Fitting a nanobody to an Asgard FeoA-like protein

The surface this nanobody comes to cover is a patch of strands and short helical stretches, with a bit of loop alongside. It belongs to a ferrous iron transporter FeoA-like domain-containing protein from the Asgard group.

The target's sequence is: MKQLLLLIDIDENKIVLVKEISAGYKAQRFLADLGIHEGERIRVTKNDVGPVIVEVKGTRVAIGRGLAIKVKVLLEE

The binder, a nanobody of 113 residues, starts as: QVQLQESGGGLVQPGGSLRLSCAASGTGYSINNMGWYRQAPGKERELVASIDSDNDTIYAESVEGRFTISRDNVKNTLYLQMNSLKPEDTAMYYCRDYDTRSWGQGTQVTVSS

This is the structural model for those sequences.
């Protein structure tokens, strides 16, 4: 139904649902400590140069590009 | 700045195979986090496959089991092996370097029924 996307590809000001993080336990823990885990809604606030900046529960978080390609998301309807 | 050049596209019959290449050039640059995207006429560009620095791969559901992404750091080249091609795979295929945000110029793949 909805197309699975990578976080690195999401346009600014879009809200996505985190569907899966295809990374090892260390990277998953790092993201979870920042509030980013499967089932979380996040908003991409900046995605042009440097890290991908997202907002999760009102807090801005910077995600490196190498990690952003491991975060599978669905666009929110 | 890295330059990406795709090649290997062409016309193929359904069920056929193609191997796309994306050669990267630039002084001292080695490819790392890379992906293949495609865009059919009138459609949005979509992810086909990605490969990260740990050789972990992600595939679009529509191509999983038929396409294989790989990277050759000696040749500084990204590959996409496309098997069991279908007419719906017809698109312009683009190479993406995630670290530099660079795109290649694309190579056309046409699968005629």
């Amino acid at each position: 139904m909805k197309q699975l996307l990578l976080l690195i590809d999401i346009d600014e000001n879009k809200i996505v649902l985190v569907k899966e993080i295809s990374a090892g336990y260390k990277a998953q823990r790092f993201l979870a400590d920042l509030g980013i885990h499967e089932g979380e809604r996040i908003r991409v606030t900046k995605n042009d140069v440097g890290p991908v900046i997202v907002e999760v529960k009102g807090t801005r978080v910077a995600i490196g590009r190498g990690l952003a390609i491991k975060v599978k998301v669905l666009l929110e309807e | 700045q890295v330059q990406l050049q795709e090649s290997g596209g062409g016309l193929v019959q359904p069920g056929g195979s193609l191997r796309l290449s994306c050669a990267a050039s630039g002084t001292g640059y080695s490819i790392n986090n890379m992906g293949w995207y495609r865009q059919a006429p009138g459609k949005e560009r979509e992810l086909v496959a990605s490969i990260d620095s740990d050789n972990d791969t992600i595939y679009a559901e529509s191509v999983e089991g038929r396409f294989t992404i790989s990277r050759d750091n000696v040749k500084n080249t990204l590959y996409l092996q496309m098997n069991s091609l279908k007419p719906e795979d017809t698109a312009m295929y683009y190479c993406r370097d995630y670290d530099t945000r660079s795109w290649g110029q694309g190579t056309q793949v046409t699968v005629s029924s």

Every structure and every effect of a substitution here is computed rather than measured. Residues are numbered sequentially along each chain, not by an antibody scheme. Each round alters the best design so far in its binding loops, CDR1, CDR2 and CDR3. The starting design has no reliable placement on the target.

Would changing the binder's Ser30 to Arg, Asp52 to Phe and Asn55 to Gly count as affinity maturation? No, it is predicted to erode affinity. The substitutions add a positive charge to CDR1, and an aromatic ring and flexibility to CDR2. Neither version settles on the target, so no contacts explain the loss.

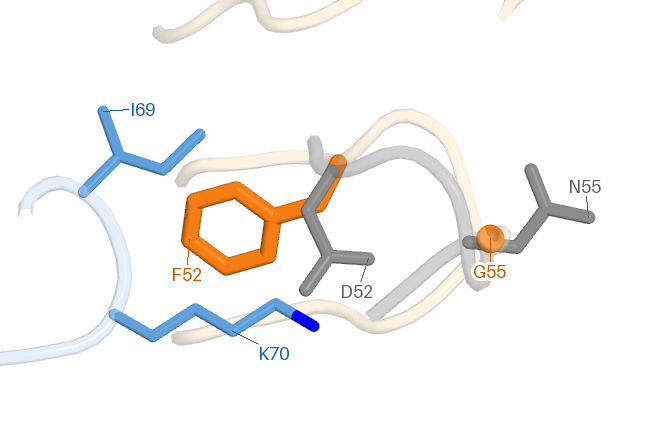
Binder Asp52 to Phe and Asn55 to Gly, with old side chains in gray, new ones in orange, and target Ile69 and Lys70 in blue. These views use one predicted model apiece and draw its polar contacts as dashes; a bond that most other predictions lack is treated as absent in the text.

Does Arg96 to Leu favour binding or disfavour it? The prediction disfavours it. This CDR3 position exchanges a long, positively charged side chain for a shorter, oily one that cannot form salt bridges. With the placement uncertain before and after, the cause remains open.

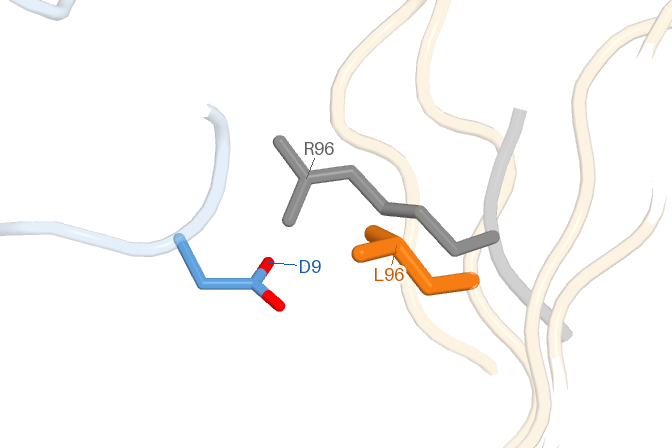
Binder Arg96 to Leu, beside target Asp9.

Is the Asp52 to Glu variant predicted to bind the target more strongly? No, it appears to bind more weakly. Glutamate keeps the negative charge in CDR2 and extends it by one carbon. That extra reach still leaves the nanobody without a dependable position.

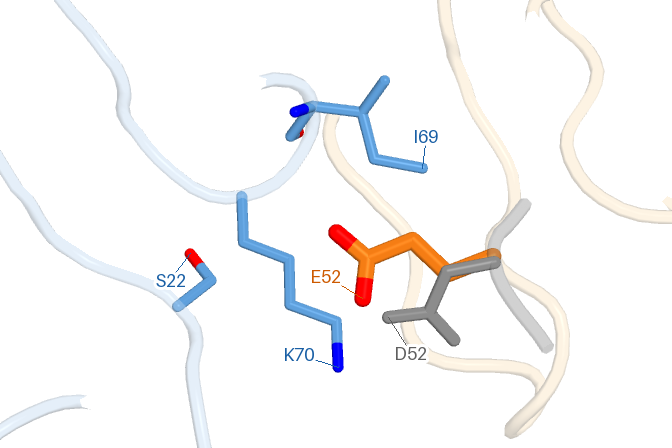
Binder Asp52 to Glu, with target Ser22, Ile69 and Lys70.

Does Ile58 to Arg make a better binder, a worse one or an equivalent one? A worse one, as modelled. A branched hydrophobic side chain in CDR2 gives way to a flexible, charged one. The position may prefer a nonpolar residue, though neither complex is certain enough to show it.

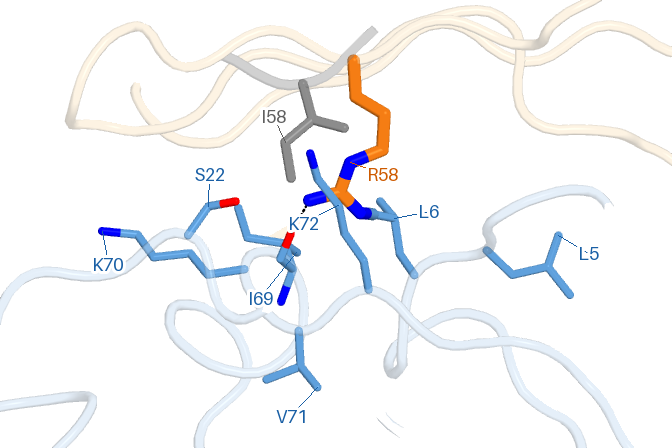
Binder Ile58 to Arg, among target Leu5, Leu6, Ser22, Ile69, Lys70, Val71 and Lys72.

What is the net effect of Ser30 to Thr, Ile31 to Leu and Asn55 to Gly? No net effect on binding is predicted. The two CDR1 substitutions are conservative, while the third removes a CDR2 side chain. The placement stays unresolved, and the starting design is retained.

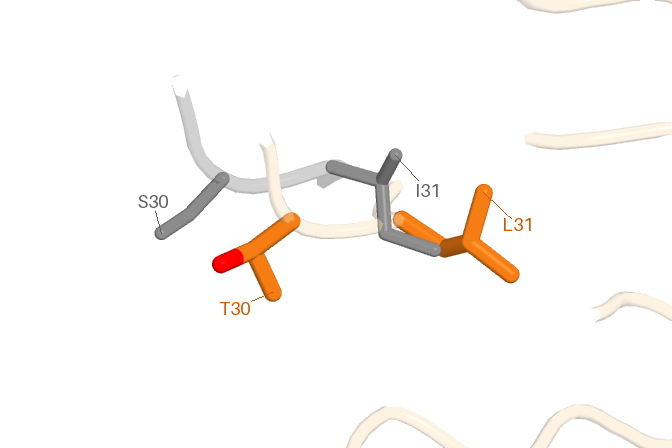
Binder Ser30 to Thr and Ile31 to Leu, with no target residue close enough to draw.

What happens if we go with Asn33 to Phe, Asp52 to Tyr and Arg101 to His? Predicted binding gets weaker. All three loops change at once, with new aromatic rings in CDR1 and CDR2 and less positive charge in CDR3. No trustworthy complex emerges, and the loss cannot be pinned on one substitution.

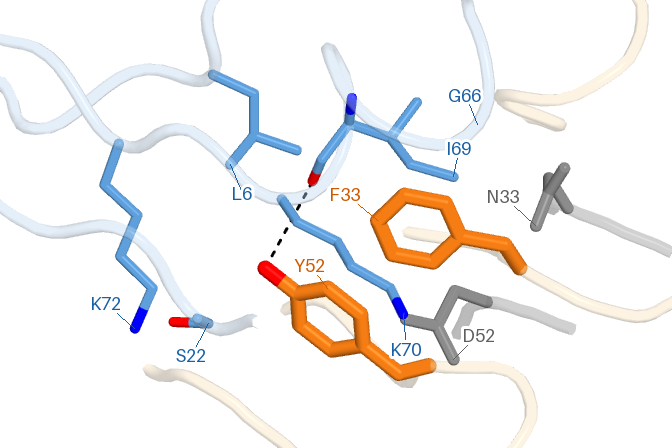
Binder Asp52 to Tyr and Asn33 to Phe, with target Leu6, Ser22, Gly66, Ile69, Lys70 and Lys72.

Would Asp52 to Phe, Asn55 to Gly and Arg101 to Gly mature affinity? No, computed affinity declines. Two new glycines could make the loops harder to hold in shape, but without a settled placement that is only a guess. The starting sequence remains the best design so far.

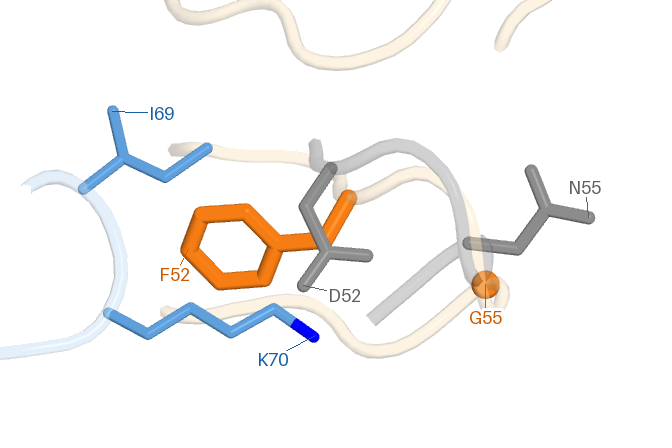
Binder Asp52 to Phe and Asn55 to Gly, near target Ile69 and Lys70.

Does Asp52 to Tyr on its own favour binding or disfavour it? It favours predicted binding, and it is carried forward. The nanobody now takes up a definite position, with Tyr52 resting against target Ile69 and Lys70 and hydrogen bonding to the backbone of Ile69.

Tyrosine seems to suit this helical stretch because its ring can cover isoleucine and the carbon stem of lysine while its hydroxyl reaches the backbone. The same substitution fared worse alongside Asn33 to Phe and Arg101 to His, so one or both of those apparently cancel the benefit.

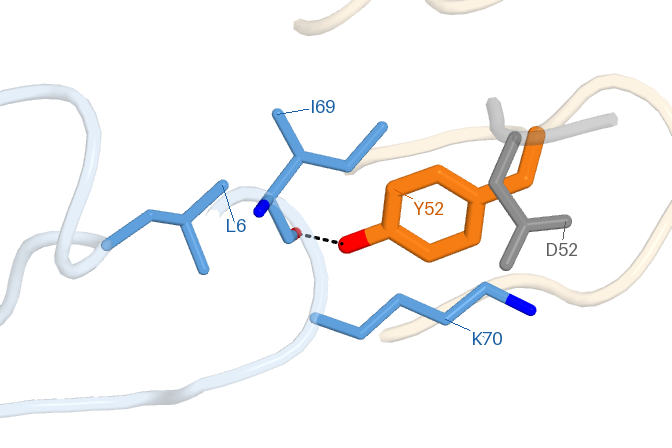
Binder Asp52 to Tyr, with target Leu6, Ile69 and Lys70.

Is the Tyr52 to Phe variant predicted to bind more strongly? No, it appears to bind far more weakly. Phenylalanine keeps the ring but lacks the hydroxyl that bonds to the backbone of target Ile69, and the nanobody loses its defined placement altogether. That hydrogen bond probably anchors the loop in a way the ring alone cannot.

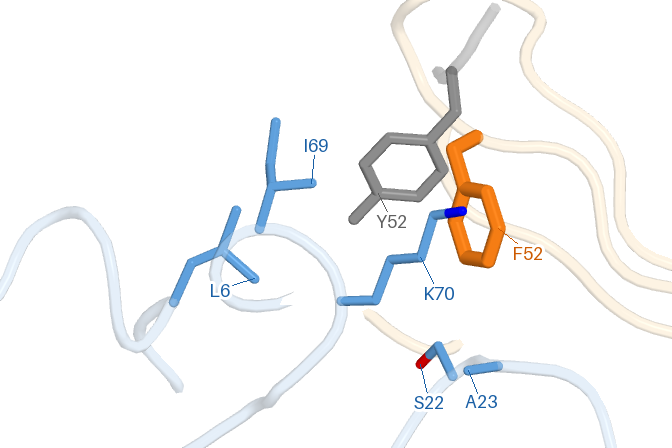
Binder Tyr52 to Phe, with target Leu6, Ser22, Ala23, Ile69 and Lys70.

Is the binder better, worse or equivalent with Asp56 to Gly? Better, by the prediction, and the glycine stays. The aspartate only grazes target Lys70, and glycine makes no lasting contact of its own.

The gains appear next door in CDR2, where the backbone of binder Thr57 now hydrogen bonds to target Ser22 and binder Ile58 settles against target Ser22 and Lys70. Glycine's flexibility may let the loop lie closer. In exchange, binder Leu47 stops packing against target Leu4, and binder Arg101 loses a hydrogen bond to target Asn47.

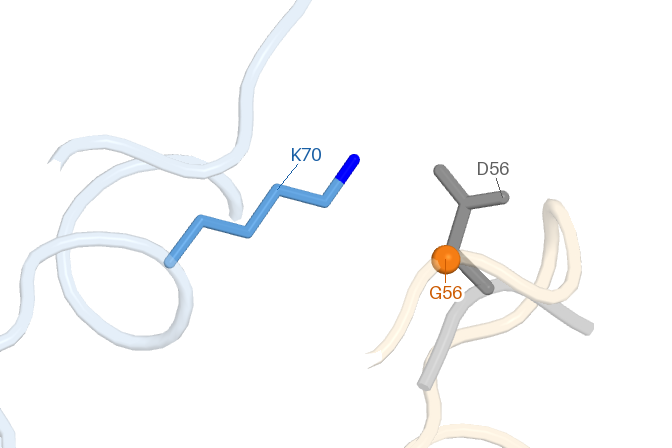
Binder Asp56 to Gly, beside target Lys70.

What is the net effect of Asn33 to Tyr, Tyr52 to Phe and Tyr59 to His? A large net loss in modelled binding. Beforehand, binder Asn33 and Tyr52 both meet target Ile69, and the backbone of binder Tyr59 hydrogen bonds to target Lys72. Afterwards, no placement is reliable. Removing the Tyr52 hydroxyl is already costly by itself, so this round says little about the other two substitutions.

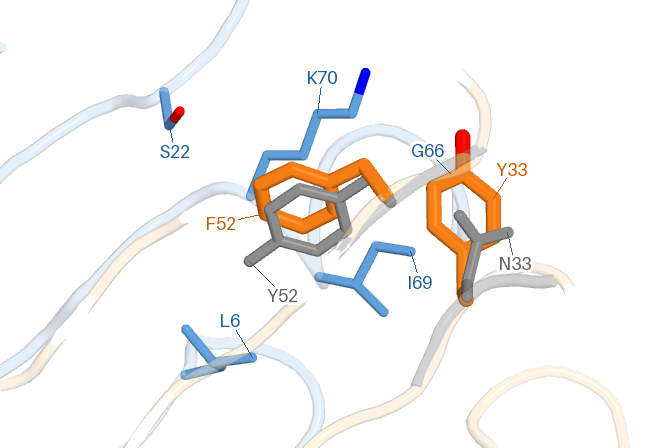
Binder Tyr52 to Phe and Asn33 to Tyr, laid onto the earlier design's pose, with target Leu6, Ser22, Gly66, Ile69 and Lys70.

What happens to binding with Arg101 to Glu? It is predicted to improve, and the substitution is kept. In CDR3, Arg101 hydrogen bonds to the backbone of target Asp48, but it also sits near the positive charge of target Arg65. Glutamate turns that likely repulsion into a salt bridge.

The exchange seems to outweigh two losses elsewhere: binder Tyr37 no longer leans on target Leu5, and binder Asp54 gives up its salt bridge to target Lys70.

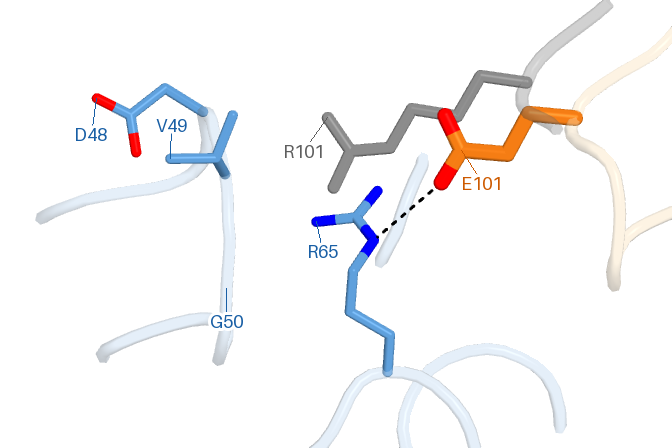
Binder Arg101 to Glu, with target Asp48, Val49, Gly50 and Arg65.

Would Met34 to Gly, Tyr59 to Leu and Thr100 to Ser be an affinity-maturing change? Yes, predicted affinity rises, and all three join the best design so far. The contacts do not explain why. Positions 34 in CDR1 and 100 in CDR3 have no consistent contact with the target before or after, and position 59 in CDR2 keeps its backbone hydrogen bond to target Lys72.

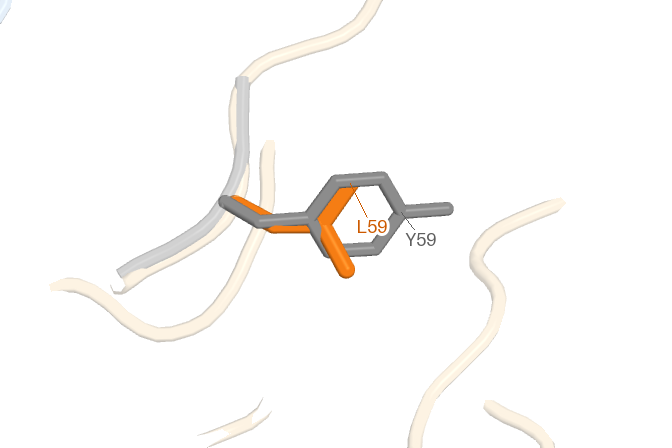
Binder Tyr59 to Leu, with no target residue near enough to show.

Do Asn33 to Gln, Thr57 to Leu and Glu101 to Leu favour binding or disfavour it? They strongly disfavour it in the prediction. Gln33 still meets target Ile69, while Leu57 loses the threonine's faint contact with target Glu20 and Ser22. Leu101 lies against target Ile8 and Arg65 but cannot form the salt bridge.

Elsewhere, binder Leu47 comes away from target Leu5 and Lys72, and binder Tyr52 from target Ser22, although binder Tyr37 regains target Leu5. The missing charge pair is a plausible contributor, but this round does not isolate it.

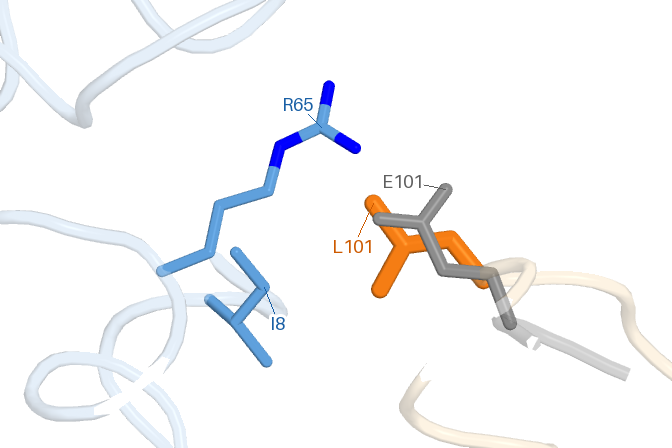
Binder Glu101 to Leu, with target Ile8 and Arg65.

Is the Leu59 to Gly variant predicted to bind more strongly? No, it appears comparable, so leucine stays. The hydrogen bond to target Lys72 comes from the binder's backbone and survives removal of the side chain, which probably explains the tolerance.

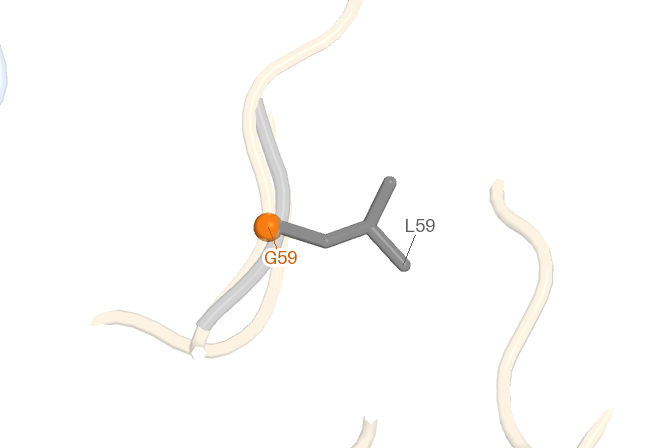
Binder Leu59 to Gly, with no target residue within drawing range.

Does Leu59 to Tyr give a better, worse or equivalent binder? An equivalent one, as computed, and leucine is again retained. The backbone bond to target Lys72 persists with glycine, leucine or tyrosine. Since restoring tyrosine makes no clear difference, the earlier gain more likely comes from Met34 to Gly, Thr100 to Ser or both.

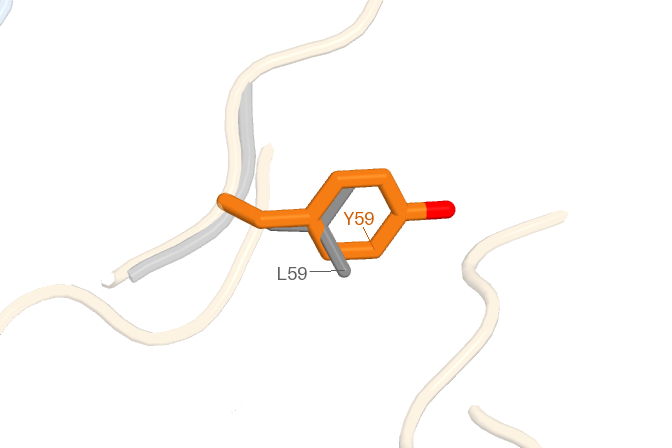
Binder Leu59 to Tyr, with no target residue close enough to appear.

The best design overall is: QVQLQESGGGLVQPGGSLRLSCAASGTGYSINNGGWYRQAPGKERELVASIYSDNGTILAESVEGRFTISRDNVKNTLYLQMNSLKPEDTAMYYCRDYDSESWGQGTQVTVSS

It carries Met34 to Gly, Asp52 to Tyr, Asp56 to Gly, Tyr59 to Leu, Thr100 to Ser and Arg101 to Glu. Its predicted binding is far better than that of the starting design, and its interface is modelled with confidence.

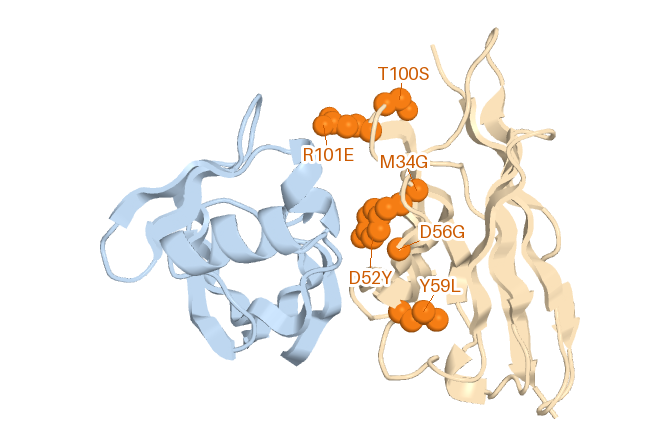
The whole final complex, with the target in pale blue, the binder in pale orange and the side chains that differ from the start as orange spheres.

Against this target, the predictions most clearly favour tyrosine at binder position 52, with a ring to cover target Ser22, Ile69 and Lys70 and a hydroxyl for the Ile69 backbone. Nearby, they favour glycine at 56, with Ile58 lying against target Ser22, Lys70 and Lys72. Binder Asn33 and Tyr98 add packing around target Ile69, while position 59 contributes through its backbone and accepts very different side chains.

They also favour complementary charges, pairing binder Glu101 with target Arg65, binder Arg96 with target Asp9, and binder Glu61 with target Lys72. Like Glu61, several other framework residues take part without having been varied. Binder Leu47 covers target Leu4, Leu5 and Leu6, binder Tyr37 hydrogen bonds to target Asp9, and binder Glu44 and Arg45 meet target Gln3.

The choices to avoid, on these predictions, are phenylalanine or an acidic residue at 52 and a positive charge at 101. Leucine at 96 and arginine at 58 also fare worse, though only tested before the nanobody has a defined placement. Larger residues at 33 and leucine at 57 or 101 deserve more tentative caution, because they appear only alongside other substitutions.